# Design review: a minibinder against endolysin

The target was an endolysin.

Target sequence: MLSNKIKAALAGSSLLGASLFAVIESNEGLSLTAYKDSAGVPTICYGETKGVKMGQKATLSQCQAMLIQSAGEHAKALDGLPMHLTDVQLLGAIDLTYNIGVSGFKNSTVKRKLMQGDNKGAAQAVLAWRYITVKGKKYDCSVKANKVCYGLWKRRVWESQAIGNEFKSMQAAVAAMPK

Starting binder sequence: MRRRRFSPEEKDEMFDYAERLSARVRRRERNGEDTRRTREAVFALIRAVVQGPRRNGESFEAFKAAAEELLR

This is the structural model for those sequences.
Amino acid sequence: MLSNKIKAALAGSSLLGASLFAVIESNEGLSLTAYKDSAGVPTICYGETKGVKMGQKATLSQCQAMLIQSAGEHAKALDGLPMHLTDVQLLGAIDLTYNIGVSGFKNSTVKRKLMQGDNKGAAQAVLAWRYITVKGKKYDCSVKANKVCYGLWKRRVWESQAIGNEFKSMQAAVAAMPK
Amino acid sequence: MRRRRFSPEEKDEMFDYAERLSARVRRRERNGEDTRRTREAVFALIRAVVQGPRRNGESFEAFKAAAEELLR
């Protein structure tokens, strides 16, 4: 199962594991002190909410242990995909899953294309995830003038390249990741 | 405010150091040796490649020197 590979990589000191932590931190941020999210929910570490109380503090090590468990749950969205997916493809798929959610990825054309071995089709399907809705109006984040969400489009392009296996190496993929 | 980024060449070297340190961690784990500093260096290098320098003291030269010390 790819979820077991991802969980093991995060628990170890592999290059894949370090890259996954960097990707997830880029998506979720890191807070060693509990804060309220936009919905008022007490949150800590890499976005953990279960049992979190205001005033709670955690060490980096504690946050990393919590992440290993939550990342393992997100990585279950990838189960059923071919075990020969490259580490770069896994990195992009996890990044996308953290952004669109486990259910979003499980039911996606991206996952279906990857199951078929169609890397180019999967890469193209990632780019469809570029819209947001604000007060009932749909915005295309691929349009540079939509400054509030153009950063999402830059992320989709990187994920598309990673999932499509378009980077020549893990080094190239990690170096090209948008902030 | 301007933020300094590592050059493509610097990122390549930092990644190479991270790869070499990662291999060193696996060897030290097999031998029952302490791996803490080496593991921290791998994570710090990869994070810096992705996110850029966090503070003025996070130069390419500092990362290189720390990595070379751990690879001895």

None of these binders was made or tested; all structures and binding effects are computed predictions.

## The binder's N-terminal loop and first helix

The first mutant was R3Q, in the binder's N-terminal loop, where Arg3 had no lasting contact with the target. Predicted affinity was about the same as that of the starting sequence, which remained the working design. Gln3 found no partner either, and the binder's Lys11 lost its hydrogen bond to the backbone of target Ala175. Neither that bond nor the charge at position 3 appeared to matter much.

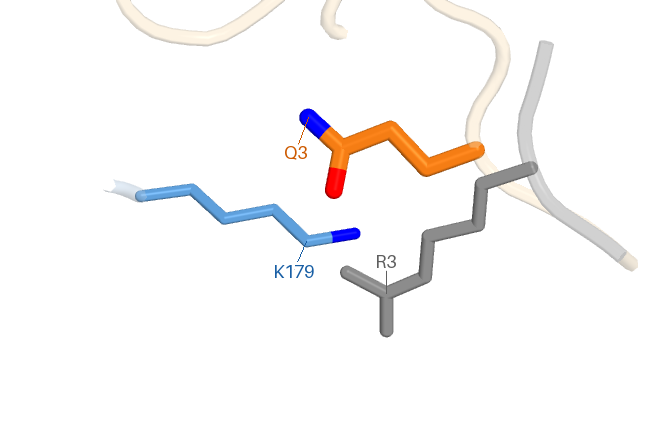
R3Q near target Lys179, with the old side chain in gray, the new one in orange and target residues in blue. The close-ups each come from a single predicted structure, whose polar contacts are dashed; the discussion ignores those that don't recur across predictions.

E29R reversed a charge on the binder's first helix, where Glu29 made no consistent target contact. This mutant's affinity was estimated to be lower than the working design's. It could not be placed reliably on the target, and the contacts did not explain why. One possibility is that removing an acid from this arginine-rich stretch unsettled the helix.

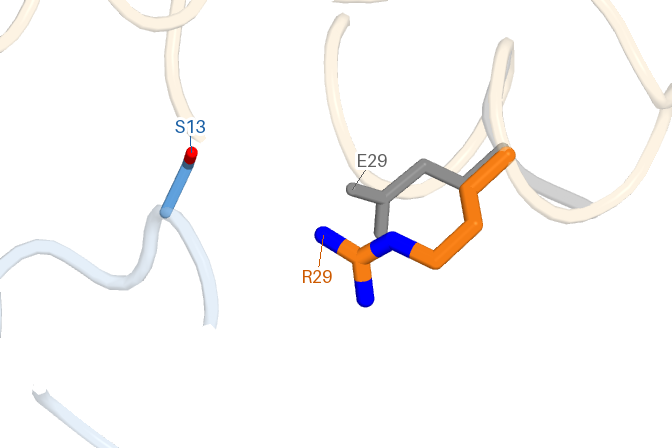
E29R beside target Ser13.

A18R replaced the binder's Ala18, a first-helix residue that only grazed target Leu15. With this swap, the predicted verdict for binding was impairment. No dependable binding arrangement emerged. A long, charged side chain probably fitted poorly where a methyl group had sat beside a hydrophobic target residue.

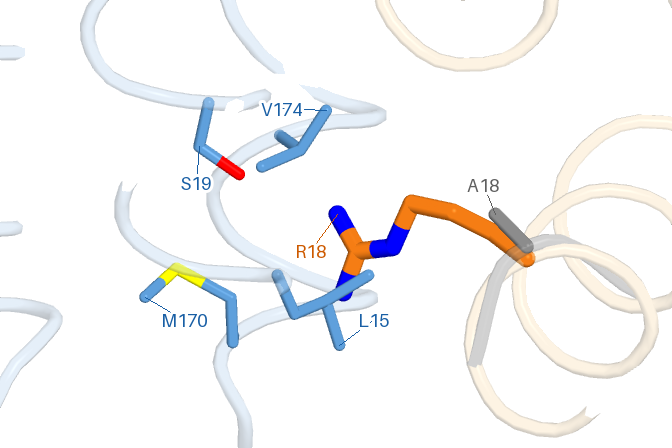
A18R overlaid on the working design's pose, with target Leu15, Ser19, Met170 and Val174.

## The two-helix binding face

F15M+E19D+E29L+V50S changed both binder helices. On the first, Phe15 lay against target Leu15, Met170, Gln171 and Val174, Glu19 rested on target Leu15, and Glu29 had no regular partner. On the second, Val50 touched target Ala22 and Met177. Together, the swaps reduced predicted binding, and the mutant's position on the target was uncertain. Losing the aromatic ring, shortening the acid or putting a hydroxyl beside nonpolar residues could each have contributed, but no swap was isolated.

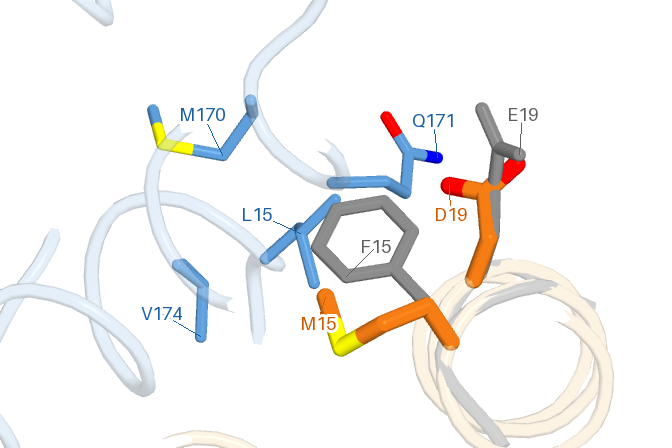
The F15M and E19D swaps, with target Leu15, Met170, Gln171 and Val174.

F15L+F43I+R47A+V50A again altered the binder's Phe15 and Val50. It also replaced two other second-helix residues: Phe43, which sat against target Ala18 and Phe21, and Arg47, which formed a salt bridge with target Glu25. Predicted affinity diminished relative to the working design, and the model offered no trustworthy pose. Removing two rings and a salt bridge at once plausibly left too little to hold the complex together, though the blame could not be divided.

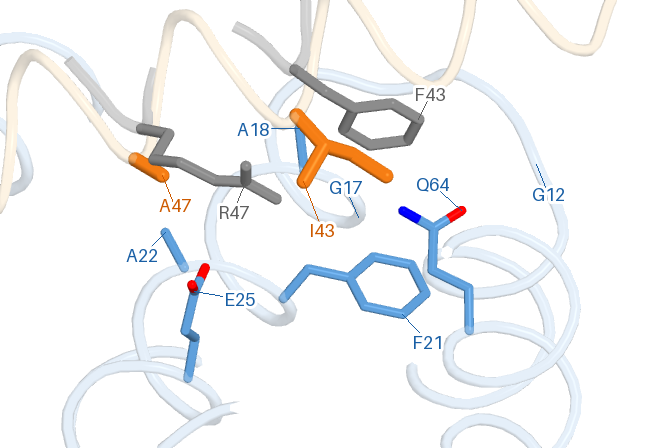
The F43I and R47A swaps, with target Ala18, Phe21, Ala22 and Glu25.

I46Q changed the binder's Ile46, which reached from the second helix to target Leu15 and Ala18. The mutant's estimated affinity was below that of the working design. Its placement was unresolved. Glutamine's amide needs hydrogen-bond partners, which those nonpolar side chains cannot supply, so the position likely called for a hydrocarbon side chain.

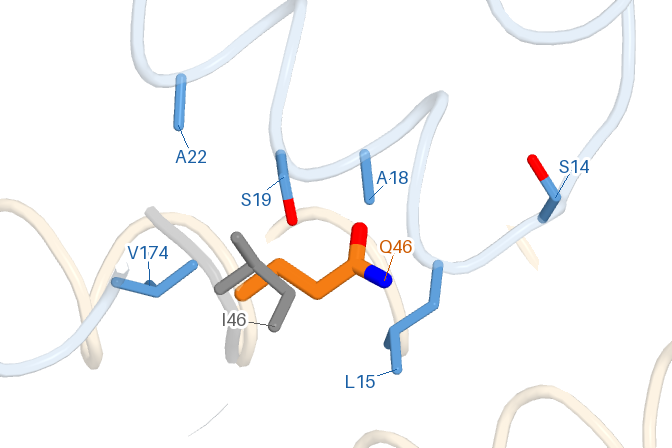
I46Q overlaid on the working design's pose, with target Leu15, Ala18, Ser19 and Ala22.

## Facing the target's C-terminal region

K11A truncated the binder's Lys11, which leaned on target Ala175 from the first helix and hydrogen-bonded to its backbone. The predicted verdict was essentially no change, so the swap was not kept. Ala11 had no persistent target contact, while the binder's Arg5 gained a hydrogen bond to the backbone of target Met177. The lysine's contact seemed dispensable or easily replaced, as R3Q had suggested.

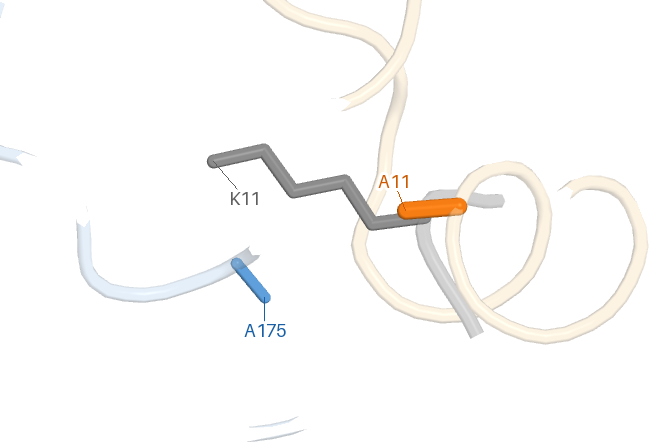
K11A next to target Ala175.

R5Y+K11R+F15V+R47M replaced the binder's loop residue Arg5, which lay against target Lys179 despite their like charges. It also changed binder Lys11 at target Ala175, binder Phe15 on the patch around target Leu15 and Val174, and binder Arg47 at target Glu25. The combination weakened binding in the prediction and gave no convincing pose. Any relief of repulsion at position 5 may have been outweighed by the loss of the ring and the salt bridge, but these effects were not separated.

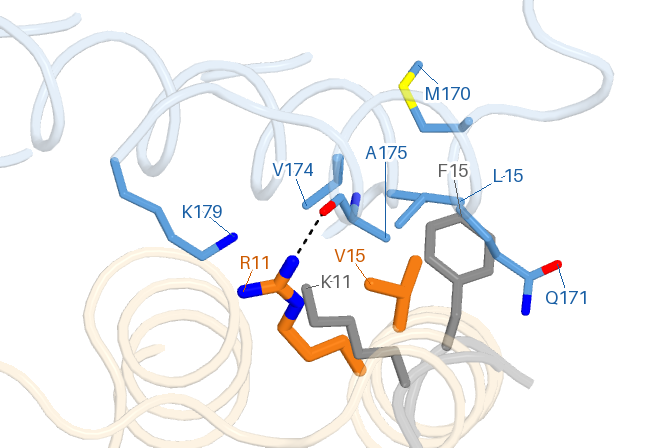
The F15V and K11R swaps, with target Leu15, Met170, Gln171, Val174 and Ala175.

F15R changed only the binder's Phe15, the ring spanning target Leu15, Met170, Gln171 and Val174. Computed affinity fell relative to the working design. The mutant did not settle into a reliable position. Arginine is large, but its flexible chain and charged tip were probably poor substitutes for a flat hydrophobic ring on this mostly nonpolar patch.

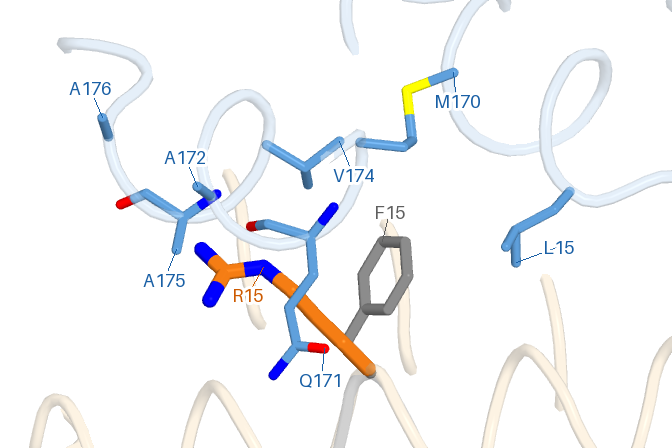
F15R overlaid on the working design's pose, with target Leu15, Met170, Gln171 and Val174.

V50A, this time alone, trimmed the second-helix valine that touched target Ala22 and Met177. Its affinity was estimated to be higher, and it became the working design. Ala50 still met target Met177, no longer reached target Ala22, and made a hydrogen bond through its backbone to target Lys179. A small nonpolar side chain may have let the helix seat better, and alanine also favors helices more than valine does. The same swap had been part of a mutant predicted to bind more weakly, a reminder that a combination says little about each member.

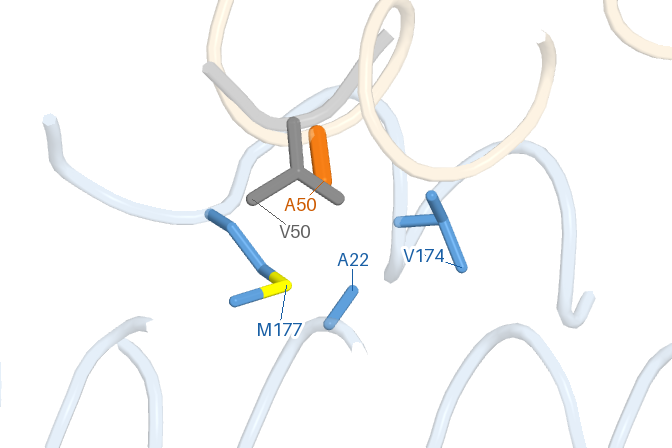
V50A with target Ala22, Val174 and Met177.

## The hydrophobic center

V42A+I46F+V49Y+A50E reworked the binder's second helix. Val42 had brushed target Ser13 and Ala18, and Ile46 lay against target Leu15, Ala18 and Ser19. Val49 covered target Val174 and Ala175, while Ala50 met target Met177 and Lys179. The predicted verdict was a large impairment, with no credible pose. Two added rings and a new charge may have overcrowded a surface suited to compact side chains, although no single swap could be held responsible.

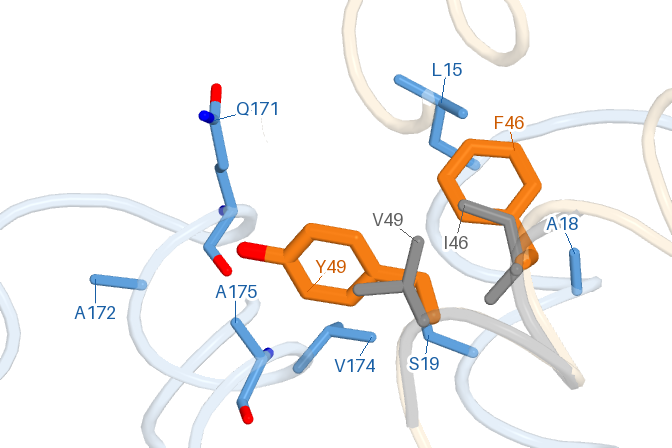
The I46F and V49Y swaps overlaid on the working design's pose, with target Leu15, Ala18, Ser19, Val174 and Ala175.

F15L, now on its own, put leucine where the binder's Phe15 contacted target Leu15, Met170, Gln171 and Val174. It sharply reduced predicted binding, and the model could not place the mutant with confidence. Hydrophobicity alone was apparently insufficient: the patch seemed to need the breadth and shape of the ring. That reading also fitted the earlier mutants carrying methionine, valine or arginine here.

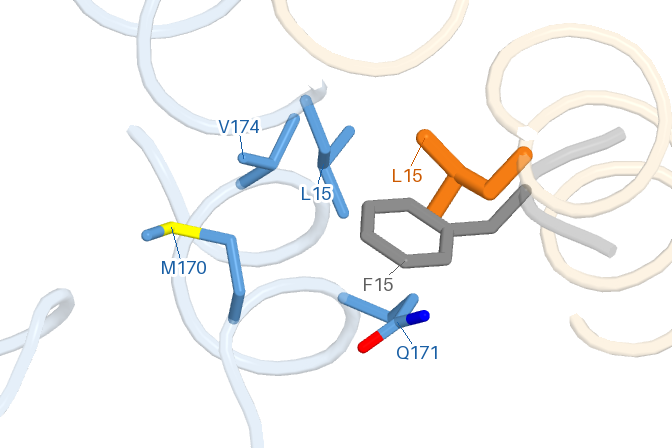
F15L with target Leu15, Met170, Gln171 and Val174.

## The loop after the second helix

E58R reversed the charge of the binder's Glu58, a loop residue without a stable target contact. Predicted affinity improved, and the swap joined V50A in the working design. Arg58 had no steady partner on the target either, so the contacts did not account for the gain. An indirect effect on the loop's shape or the binder's charge was possible.

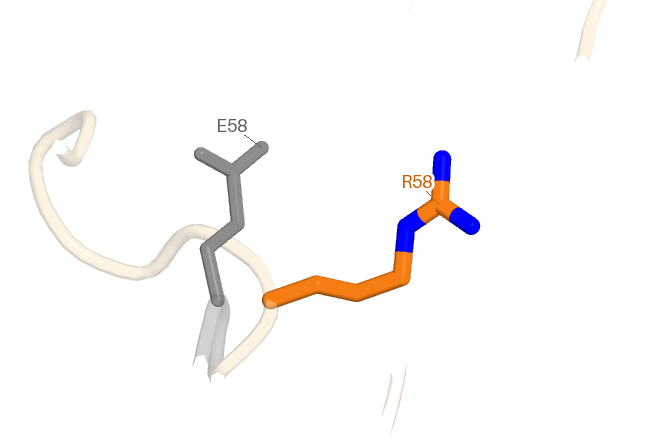
E58R, with no target residue close enough to be drawn.

## Along target residues 13 to 22

V25A+R39Q+E40V+I46V changed the binder's Val25, on the first helix, and Arg39, on the second, both of which rested on target Ser13. It also replaced binder Glu40, which skimmed target Ser61, and binder Ile46, which contacted target Leu15, Ala18 and Ser19. The mutant's estimated affinity exceeded the working design's, and all four swaps were carried forward.

Ala25 only brushed target Ser13, but Gln39 both lay against that serine and hydrogen-bonded to it, and the binder's unchanged Glu29 gained a hydrogen bond to it too. Val40 had no regular contact. Val46 kept target Ala18 and Ser19 while giving up target Leu15, and the binder's Lys11 lost its bond to the backbone of target Ala175. Smaller side chains may have let polar groups close around the serine, but the credit belonged to the set as a whole.

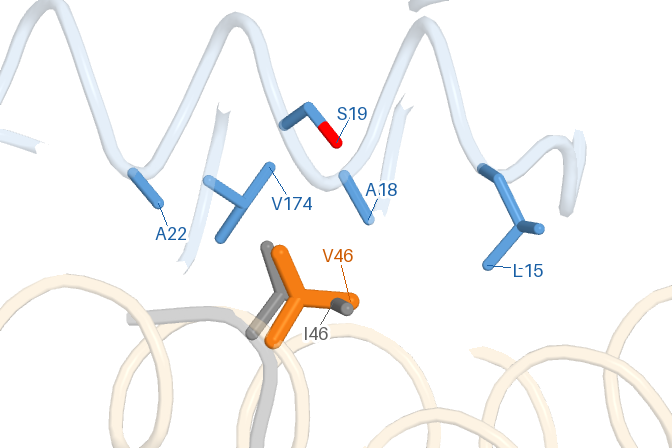
The I46V swap, with target Leu15, Ala18, Ser19 and Ala22.

F43T replaced the binder's Phe43, whose ring by then sat against target Phe21, Ala22 and Leu60. The predicted verdict for binding was impairment, and the swap was dropped. Thr43 made only glancing contact with target Ala18. The binder's Gln51 also lost its hydrogen bond to the backbone of target Ala22 and its contact with target Ser26. The ring probably both filled a hydrophobic site and held the second helix in place, consistent with the earlier mutant containing F43I.

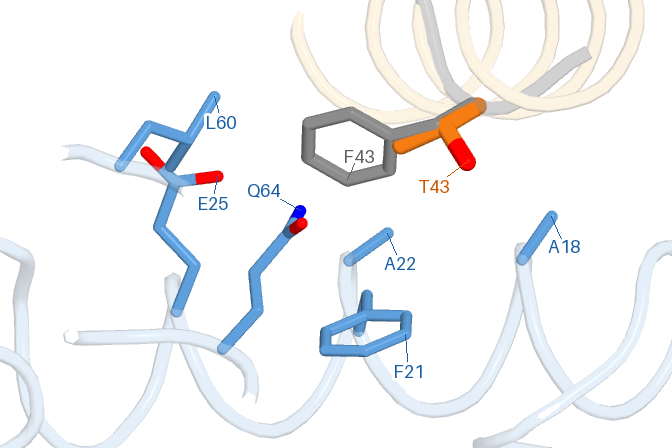
F43T with target Ala18, Phe21, Ala22 and Leu60.

## What the predictions favor on this target

The best design overall carried V25A+R39Q+E40V+I46V+V50A+E58R. It was predicted to bind far better than the starting sequence, with a confidently modelled interface.

Final binder sequence: MRRRRFSPEEKDEMFDYAERLSARARRRERNGEDTRRTQVAVFALVRAVAQGPRRNGRSFEAFKAAAEELLR

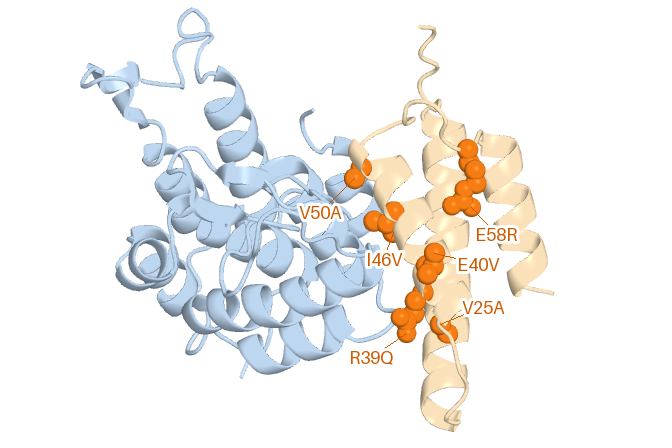
The whole final complex, with the target in pale blue, the binder in pale orange and the side chains that differ from the start as orange spheres.

The predictions favored two aromatic anchors on the binder: Phe15 against target Leu15, Met170, Gln171 and Val174, and Phe43 against target Phe21, Ala22 and Leu60. Around them, compact nonpolar binder residues did best, with Val46 on target Ala18 and Ser19, Val49 on target Val174 and Ala175, and alanine at positions 18 and 50. Of these, only Ala50 was shown to improve predicted binding as a single swap.

Polar binder residues completed the modelled interface. Ser22, Glu29 and Gln39 hydrogen-bonded to target Ser13, Asp12 bonded to target Gln171, and Glu19 rested on target Leu15. Arg47 and Gln51 both engaged target Glu25, although that salt bridge was never tested alone. Binder positions 3 and 11 tolerated the single swaps tried, and arginine was favored at 58 for reasons the contacts did not reveal.

The predictions argued against replacing either anchor with a non-aromatic residue, putting arginine at binder position 18 or 29, or placing a polar amide at 46. Less certainly, they also disfavored adding bulk or charge at binder positions 46, 49 and 50.